Researcher: The target is a TlpA family protein disulfide reductase from Thermoactinomycetaceae.

Target sequence: MKATEFSLPDLSGKIHQLGNYRGQIVWLEFWVSWCAACQVSLSNRNVLYCSLNTREVAFLTINVTGREANPDRVRDFIKRAGFQFPVLCDRGTETYDAYNISSVPADVLITPQGEIHGIYDETVPLTSIIQEVGFLLSKS

Starting nanobody, numbered sequentially along its chain: QVQLVESGGGLVQAGGSLRLSCAASGFTGPIYVMAWYRQAPGKEREWVAAILLGNGEKKYADSVKGRFTISRDNAKNTVYLQMNSLKPEDTAVYYCYVFNLQRYWGQGTQVTVSA

A model of the two together, with the target as the first chain:
Amino acid sequence: MKATEFSLPDLSGKIHQLGNYRGQIVWLEFWVSWCAACQVSLSNRNVLYCSLNTREVAFLTINVTGREANPDRVRDFIKRAGFQFPVLCDRGTETYDAYNISSVPADVLITPQGEIHGIYDETVPLTSIIQEVGFLLSKS
Amino acid sequence: QVQLVESGGGLVQAGGSLRLSCAASGFTGPIYVMAWYRQAPGKEREWVAAILLGNGEKKYADSVKGRFTISRDNAKNTVYLQMNSLKPEDTAVYYCYVFNLQRYWGQGTQVTVSA
């Protein structure tokens, strides 16, 4: 199944288009700042992000701005947490809805060819997702 | 310090069997995936099989399903590729792959299948 294209700004205003990541595995995480499970998940992914080979894997997060109570505070949340990964800002819930995400946190793996490999809710251990990334890298 | 040691390659007649081994050592973190790929002369590299070490899940390329089996020895970080019903088209250098948040490749072992 082809992953839906998106074109979203990060916190610095730089535009990220999904199509620009062809040739890489794209790992997305959808989140909101008030969600405790998201805070735990992002902390774990931040440690991983600092260890991954970023040339072959693009880890991107998508803040679901339409579900934020105070979207303007997202920048301060990231700054205080010290998260190093890219933070893309959804247009309301547009990308969240297009991927049929029903709860946060949610992870999506996209192949180098732009196809959805899997969508994972909070019940899936991080190690399971890491293994799928390693498998996809073994095929490329 | 990291080492991938492949063995078990050789010359075999079509229809025969061969067992490849890859021993991984010197890794300081967990190994998540071990896999095999192959490259025939003048051809692009082809993925063959993988084992996901956390849950033991095994994956195979269509060209080898039913003929090849990947397995592991948990005690030694060793993975095996049992190759049965070999065909001349299986002739290639077979390489071991390890993923532990970085990618590692072995030196390769030659498999030659004569008609």

Modeller: All the structures and binding effects discussed here are computed, not measured.

Researcher: In CDR3, the binder's Leu101 rests against the target's Leu48 and Ile130. Estimate whether p.Leu101Gly improves, impairs or maintains binding.

Modeller: It likely impairs binding severely, and the variant has no reliably predicted placement on the target. Glycine removes the side chain that bridges these hydrophobic residues, probably costing the binder an anchor.

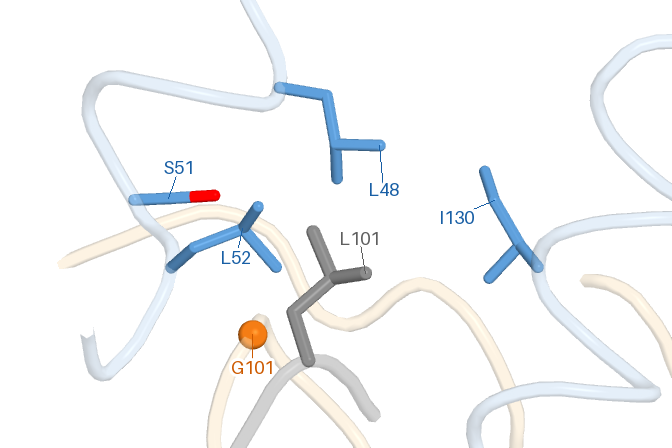
The p.Leu101Gly site near the target's Leu48 and Ile130, with the old side chain in gray, the new in orange and target residues in blue. Here and below, any dashes link polar atoms that lie close in one sampled model; the description keeps to bonds found in a majority of the models.

Researcher: The binder's Gly54, in CDR2, hydrogen bonds through its backbone to the target's Gln131. Can you tell me whether p.Gly54Val improves or worsens binding?

Modeller: It improves predicted binding, and this variant becomes the running best. Valine keeps the backbone bond and settles against the target's Thr127 and Gln131. The binder's Asn55 also gains a hydrogen bond to Gln131, although its Lys59 loses a salt bridge to the target's Glu132. A compact nonpolar group probably covers helix surface that glycine leaves bare.

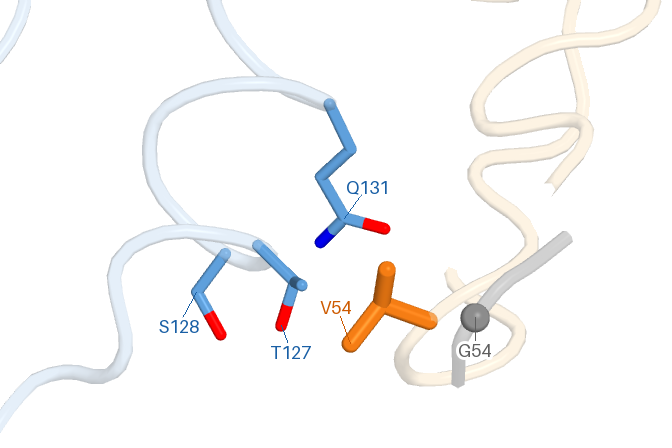
The p.Gly54Val site beside the target's Thr127, Ser128 and Gln131.

Researcher: Take that new Val54, lying against the target's Thr127 and Gln131. True or false: compared with the running best, p.Val54Lys changes binding very little.

Modeller: False; predicted binding deteriorates. Lysine holds on to Gln131 but leaves Thr127, and the binder's Asn55 loses its hydrogen bond. The Lys59 salt bridge returns, evidently without compensating. A long, charged side chain seems a poorer fit here than valine.

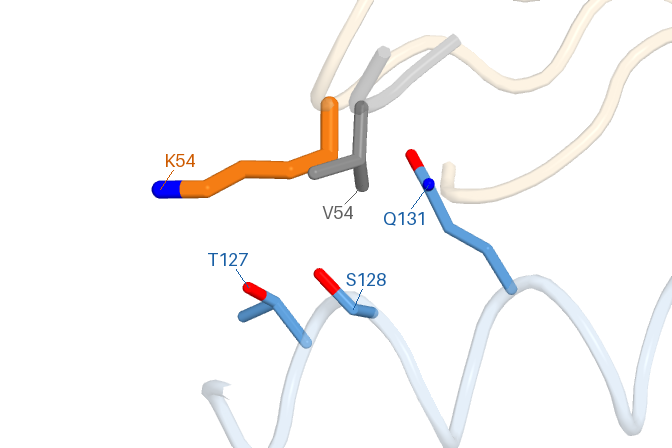
The p.Val54Lys site with the target's Thr127, Ser128 and Gln131.

Researcher: The binder's Ala50, in CDR2, touches the target's Phe135. Tell me what p.Ala50Thr does to affinity.

Modeller: It lowers predicted affinity sharply. Threonine still meets Phe135, but the binder's Val33 and Leu52 lose contact with that ring, despite new hydrogen bonds around the target's Ser138. I infer that the larger, more polar side chain disturbs the way its neighbours enclose the phenylalanine.

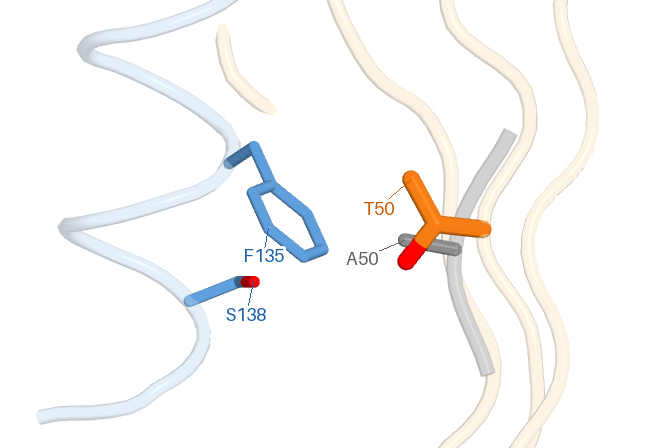
The p.Ala50Thr site near the target's Phe135 and Ser138.

Researcher: Also in CDR2, the binder's Leu52 lies against the target's Gln131 and Phe135. Estimate whether p.Leu52Trp improves, impairs or maintains binding.

Modeller: It likely impairs binding a great deal. Tryptophan keeps those partners and adds a hydrogen bond to the target's Glu132. However, the binder's Val33 comes away from Phe135, and its framework Trp47 from the target's Ser138 and Lys139. The bulky ring may make its own contacts at the expense of the surrounding fit.

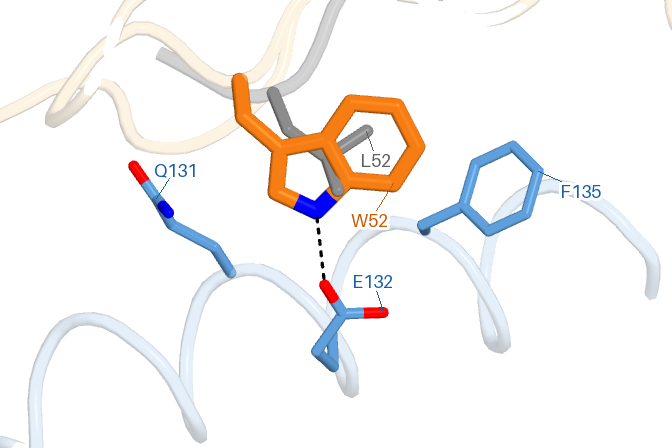
The p.Leu52Trp site with the target's Gln131, Glu132 and Phe135.

Researcher: Starting again from the binder's Leu52, against the target's Gln131 and Phe135, can you tell me whether p.Leu52Val improves or worsens binding?

Modeller: It greatly worsens predicted binding, and the modelled arrangement of the complex becomes uncertain. Valine branches right beside the backbone, which might crowd or restrict the loop here, but there are no dependable contacts to confirm that.

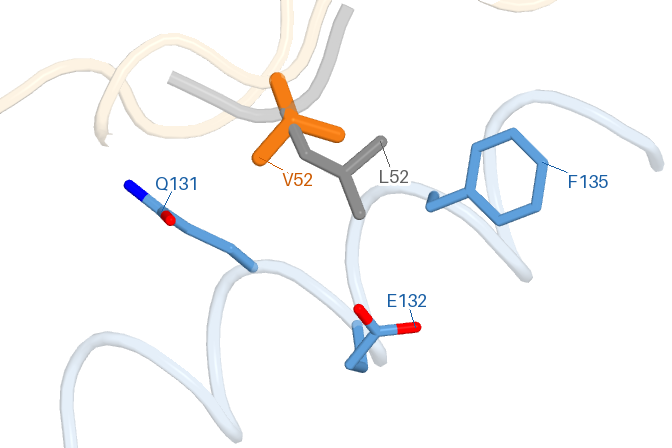
The p.Leu52Val site beside the target's Gln131, Glu132 and Phe135.

Researcher: In CDR1, the binder's Tyr32 lies across the target's Thr127, Ile130 and Gln131. True or false: compared with the running best, p.Tyr32Asp changes binding very little.

Modeller: False; predicted binding deteriorates badly, with no trustworthy binding arrangement emerging. Aspartate is too short to cover the same stretch of helix, and it would probably put a charge beside hydrophobic Ile130.

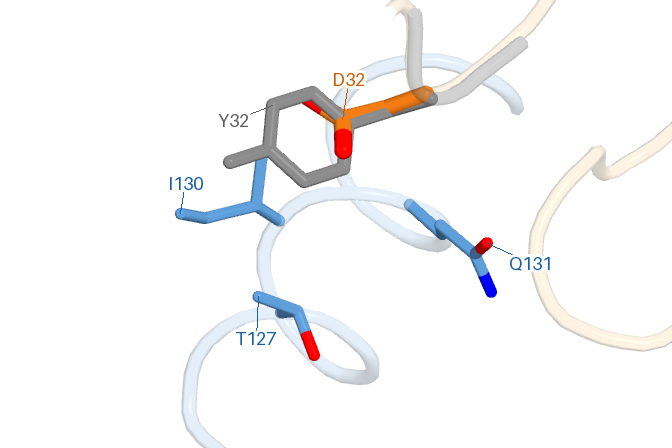
The p.Tyr32Asp site near the target's Thr127, Ile130 and Gln131.

Researcher: The binder's Arg103, in CDR3, forms a salt bridge with Glu56 in a target loop and leans on the target's Leu137. Tell me what p.Arg103Val does to affinity.

Modeller: It lowers predicted affinity. Valine only grazes Leu137 and offers Glu56 nothing, and new contacts from the binder's Tyr97 and Gln102 do not make up for it. Losing a long polar partner for the glutamate is the likely cost.

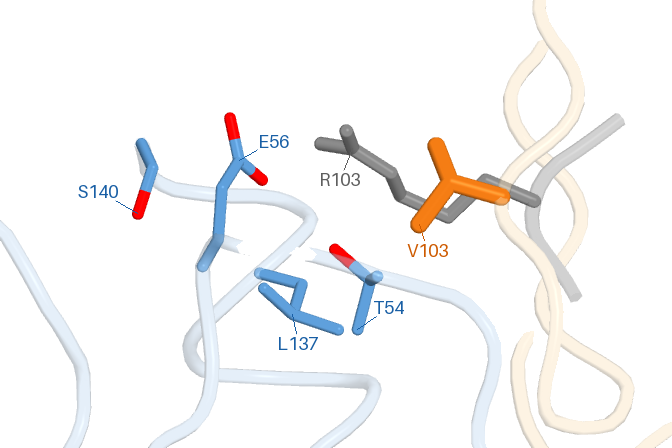
The p.Arg103Val site with the target's Glu56, Leu137 and Ser140.

Researcher: Next door in CDR3, the binder's Gln102 just brushes the target's Asn53. Estimate whether p.Gln102Arg improves, impairs or maintains binding.

Modeller: It likely improves binding, so Arg102 joins Val54 in the running best. The arginine makes only glancing contact with the target's Ser51 and Asn53, which hardly explains the gain. The benefit may be indirect, since the binder's Tyr97 and Arg103 gain hydrogen bonds to the target's backbone at Ser138 and Leu137, respectively.

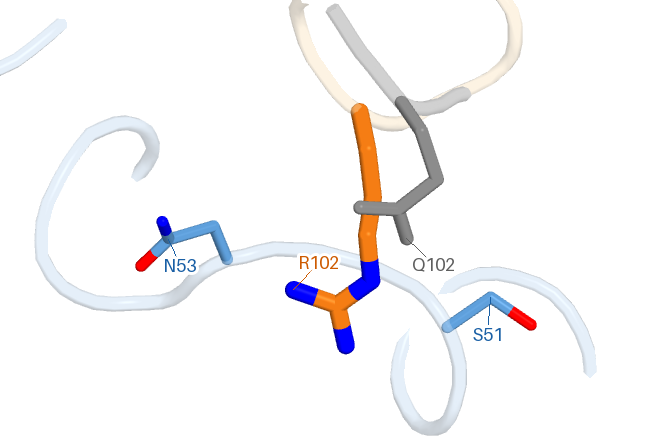
The p.Gln102Arg site beside the target's Ser51 and Asn53.

Researcher: The binder's Val33, in CDR1, nestles against the target's Gln131, Gly134 and Phe135. Can you tell me whether p.Val33Asn improves or worsens binding?

Modeller: It worsens predicted binding considerably. Asparagine stays near Gln131 and Gly134 and hydrogen bonds to the Gln131 backbone, but loses Phe135. The binder's Tyr97 also loses its bond to the target's Ser138. An amide is costly to strip of water, and is probably a poor replacement for a close nonpolar fit.

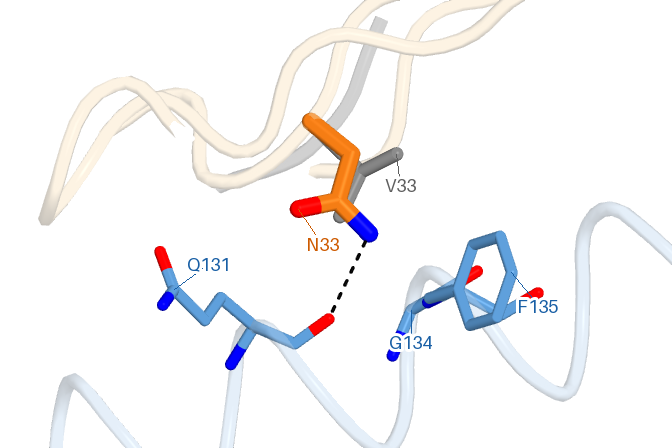
The p.Val33Asn site with the target's Gln131, Gly134 and Phe135.

Researcher: The binder's Arg103 now pairs with the target's Glu56, touches its Leu137 and hydrogen bonds to that leucine's backbone. True or false: compared with the running best, p.Arg103Glu changes binding very little.

Modeller: False; predicted binding deteriorates steeply, and the variant cannot be placed on the target with confidence. Glutamate would face Glu56 with a like charge and could not donate a hydrogen bond to the backbone. Repulsion plausibly explains why this loss is larger than with valine.

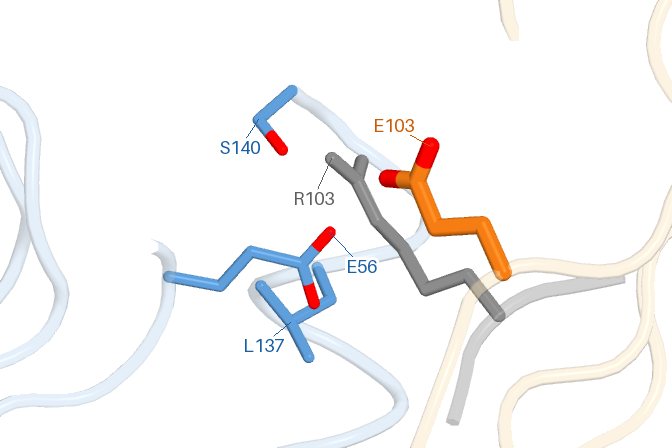
The p.Arg103Glu variant laid onto the earlier design's pose, near the target's Glu56, Leu137 and Ser140.

Researcher: Return to the binder's Tyr32, across the target's Thr127, Ile130 and Gln131. Tell me what p.Tyr32Phe does to affinity.

Modeller: It lowers predicted affinity, though less drastically than aspartate. Phenylalanine touches the same residues, while the binder's Tyr97 and Arg103 lose their bonds to the target's backbone at Ser138 and Leu137. The ring seems to do much of the work, and the local contacts don't show why the hydroxyl helps.

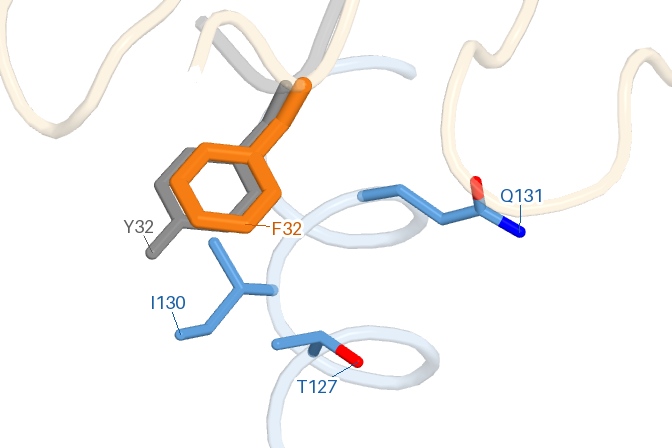
The p.Tyr32Phe site beside the target's Thr127, Ile130 and Gln131.

Researcher: The binder's Leu101 still sits against the target's Leu48 and Ile130. Estimate whether p.Leu101Phe improves, impairs or maintains binding.

Modeller: It likely impairs binding heavily. Phenylalanine reaches the same partners, so the contacts alone don't account for this. Taken with the glycine variant, it suggests a site that needs filling, but where leucine's shape suits better than a broad, flat ring.

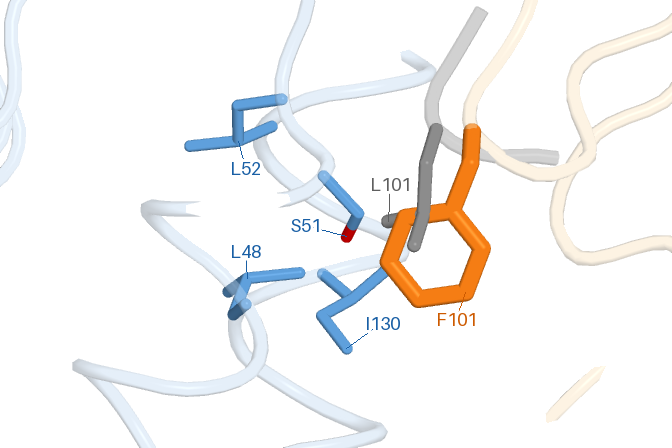
The p.Leu101Phe site with the target's Leu48, Ser51 and Ile130.

Researcher: Back at the binder's Val33, against the target's Gln131, Gly134 and Phe135, can you tell me whether p.Val33Ile improves or worsens binding?

Modeller: It worsens predicted binding dramatically, leaving the binder's position in doubt. Isoleucine adds just one carbon, but Gly134 has no side chain and lets the binder come very close to the helix, so there may be no spare room. Together with asparagine, this suggests that both size and nonpolar character matter.

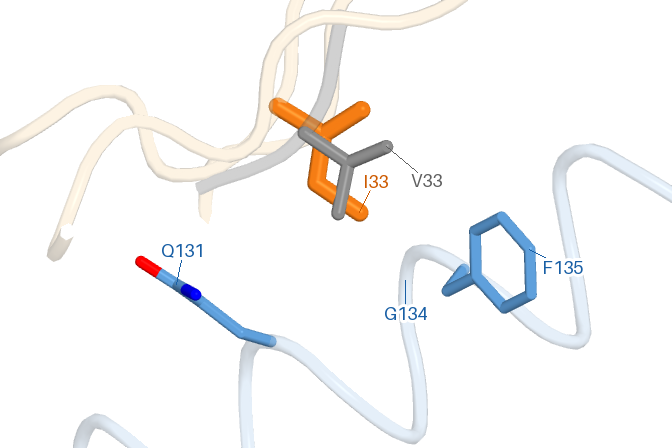
The p.Val33Ile site near the target's Gln131, Gly134 and Phe135.

Researcher: The binder's Val54 touches the target's Thr127 and Gln131, with a backbone hydrogen bond to the latter. True or false: compared with the running best, p.Val54Ser changes binding very little.

Modeller: False; predicted binding deteriorates. Serine retains the backbone bond and adds a side-chain bond to Gln131, but gives up the snug contact with both residues. That nonpolar coverage appears to be worth more than a hydrogen bond that water could also supply.

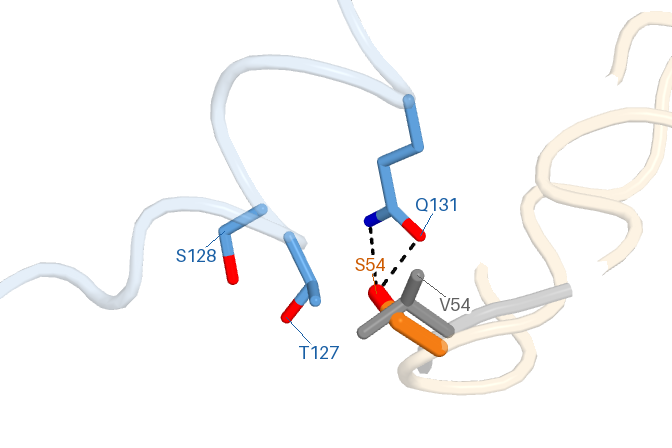
The p.Val54Ser site beside the target's Thr127, Ser128 and Gln131.

Researcher: From the same Val54, against the target's Thr127 and Gln131, tell me what p.Val54Gln does to affinity.

Modeller: It lowers predicted affinity. Glutamine preserves valine's contacts and even hydrogen bonds to Thr127, so the loss isn't evident from the contacts. Since lysine and serine also fall short, I infer that this position prefers a compact nonpolar side chain to a polar one.

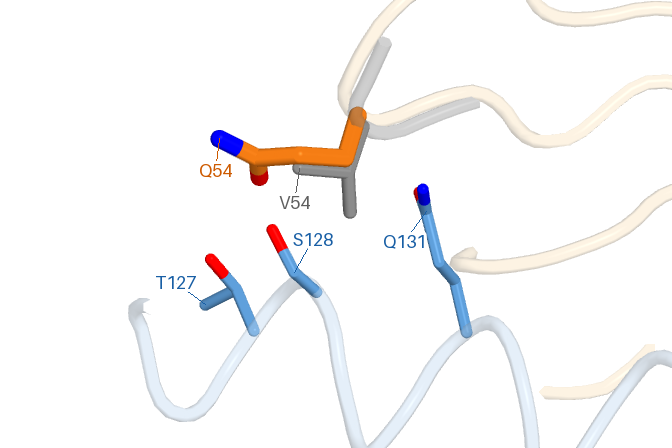
The p.Val54Gln site with the target's Thr127, Ser128 and Gln131.

Researcher: The binder's Leu52 remains against the target's Gln131 and Phe135. Estimate whether p.Leu52Gly improves, impairs or maintains binding.

Modeller: It likely improves binding, and Gly52 enters the running best. Glycine itself scarcely reaches either residue, but the binder's Leu53 gains a backbone hydrogen bond to Gln131, and its Glu57 meets Phe135. Other contacts go, including those of the binder's Tyr32 with Gln131 and Trp47 with Phe135. Glycine may give CDR2 the room and flexibility to resettle against the helix, which neither tryptophan nor valine would offer.

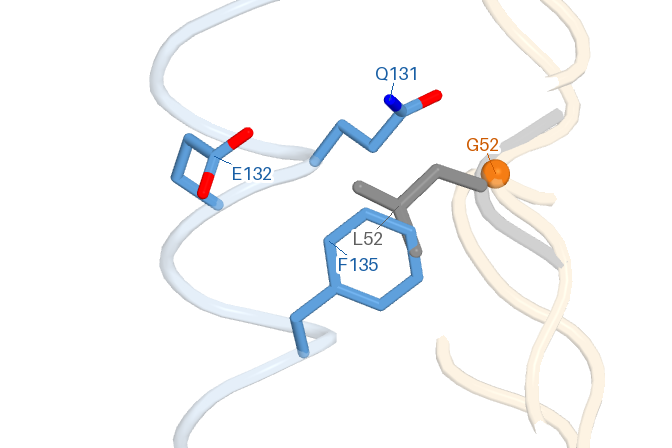
The p.Leu52Gly site near the target's Gln131, Glu132 and Phe135.

Researcher: Here the binder's Arg103 has its salt bridge to the target's Glu56 and its hydrogen bond to the target's backbone at Leu137. Can you tell me whether p.Arg103Gln improves or worsens binding?

Modeller: Neither; it looks neutral in the predictions, and the running best keeps arginine. Glutamine hydrogen bonds to Glu56 and rests against Leu137. At least in this design, a long hydrogen-bond donor seems sufficient without a positive charge, consistent with the losses for valine and glutamate.

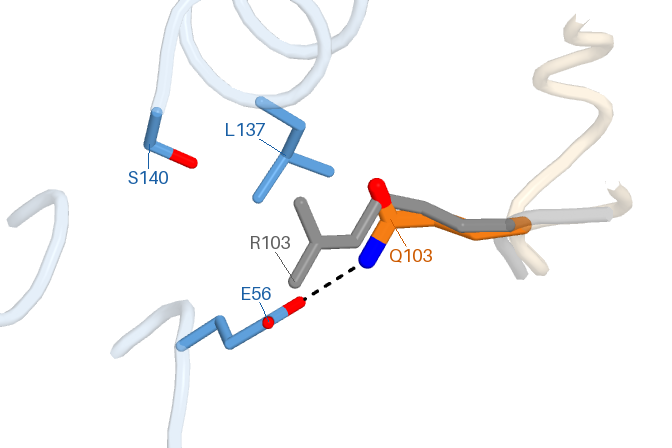
The p.Arg103Gln site with the target's Glu56, Leu137 and Ser140.

Researcher: Which design is best overall?

Modeller: The one carrying p.Leu52Gly, p.Gly54Val and p.Gln102Arg. It is predicted to bind far better than the starting nanobody, with a confidently modelled interface.

Its sequence is: QVQLVESGGGLVQAGGSLRLSCAASGFTGPIYVMAWYRQAPGKEREWVAAIGLVNGEKKYADSVKGRFTISRDNAKNTVYLQMNSLKPEDTAVYYCYVFNLRRYWGQGTQVTVSA

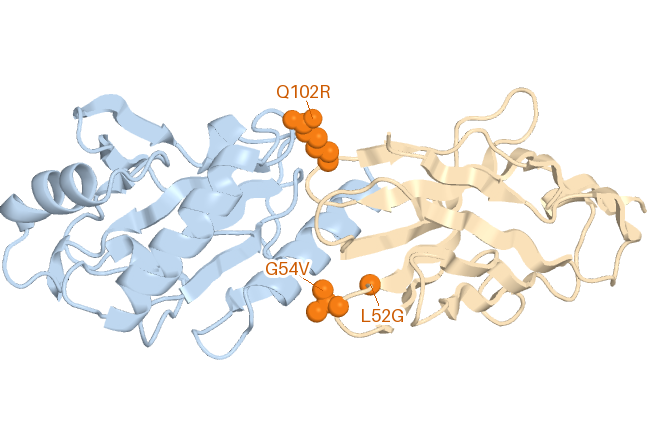
The whole final complex, with the target in pale blue, the binder in pale orange and the side chains that differ from the start as orange spheres.

Researcher: What does this target want from a binder?

Modeller: The predictions favor a close, largely nonpolar fit along the target's helix from Thr127 to Lys139. On the binder, that means tyrosine at 32 over Thr127 and Ile130, valine at 33 against Gly134 and Phe135, a small alanine at 50 beside Phe135, and leucine at 101 bridging Leu48 and Ile130. The binder's Tyr37, Trp47, Tyr97 and Phe99 cover the helix from Gly134 onward, though no variant tests them.

In CDR2, the predictions favor glycine at 52 and valine at 54, with the loop hydrogen bonding to the target's Gln131. In CDR3, they favor arginine at 102 and a long donor, arginine or glutamine, at 103 facing the target's Glu56.

They disfavor extra bulk at binder positions 33, 50, 52 and 101, valine at 52, an empty site at 101, acidic residues at 32 or 103, and polar replacements at 33 or 54. An added hydrogen bond does not appear to repay a poorer fit against this helix.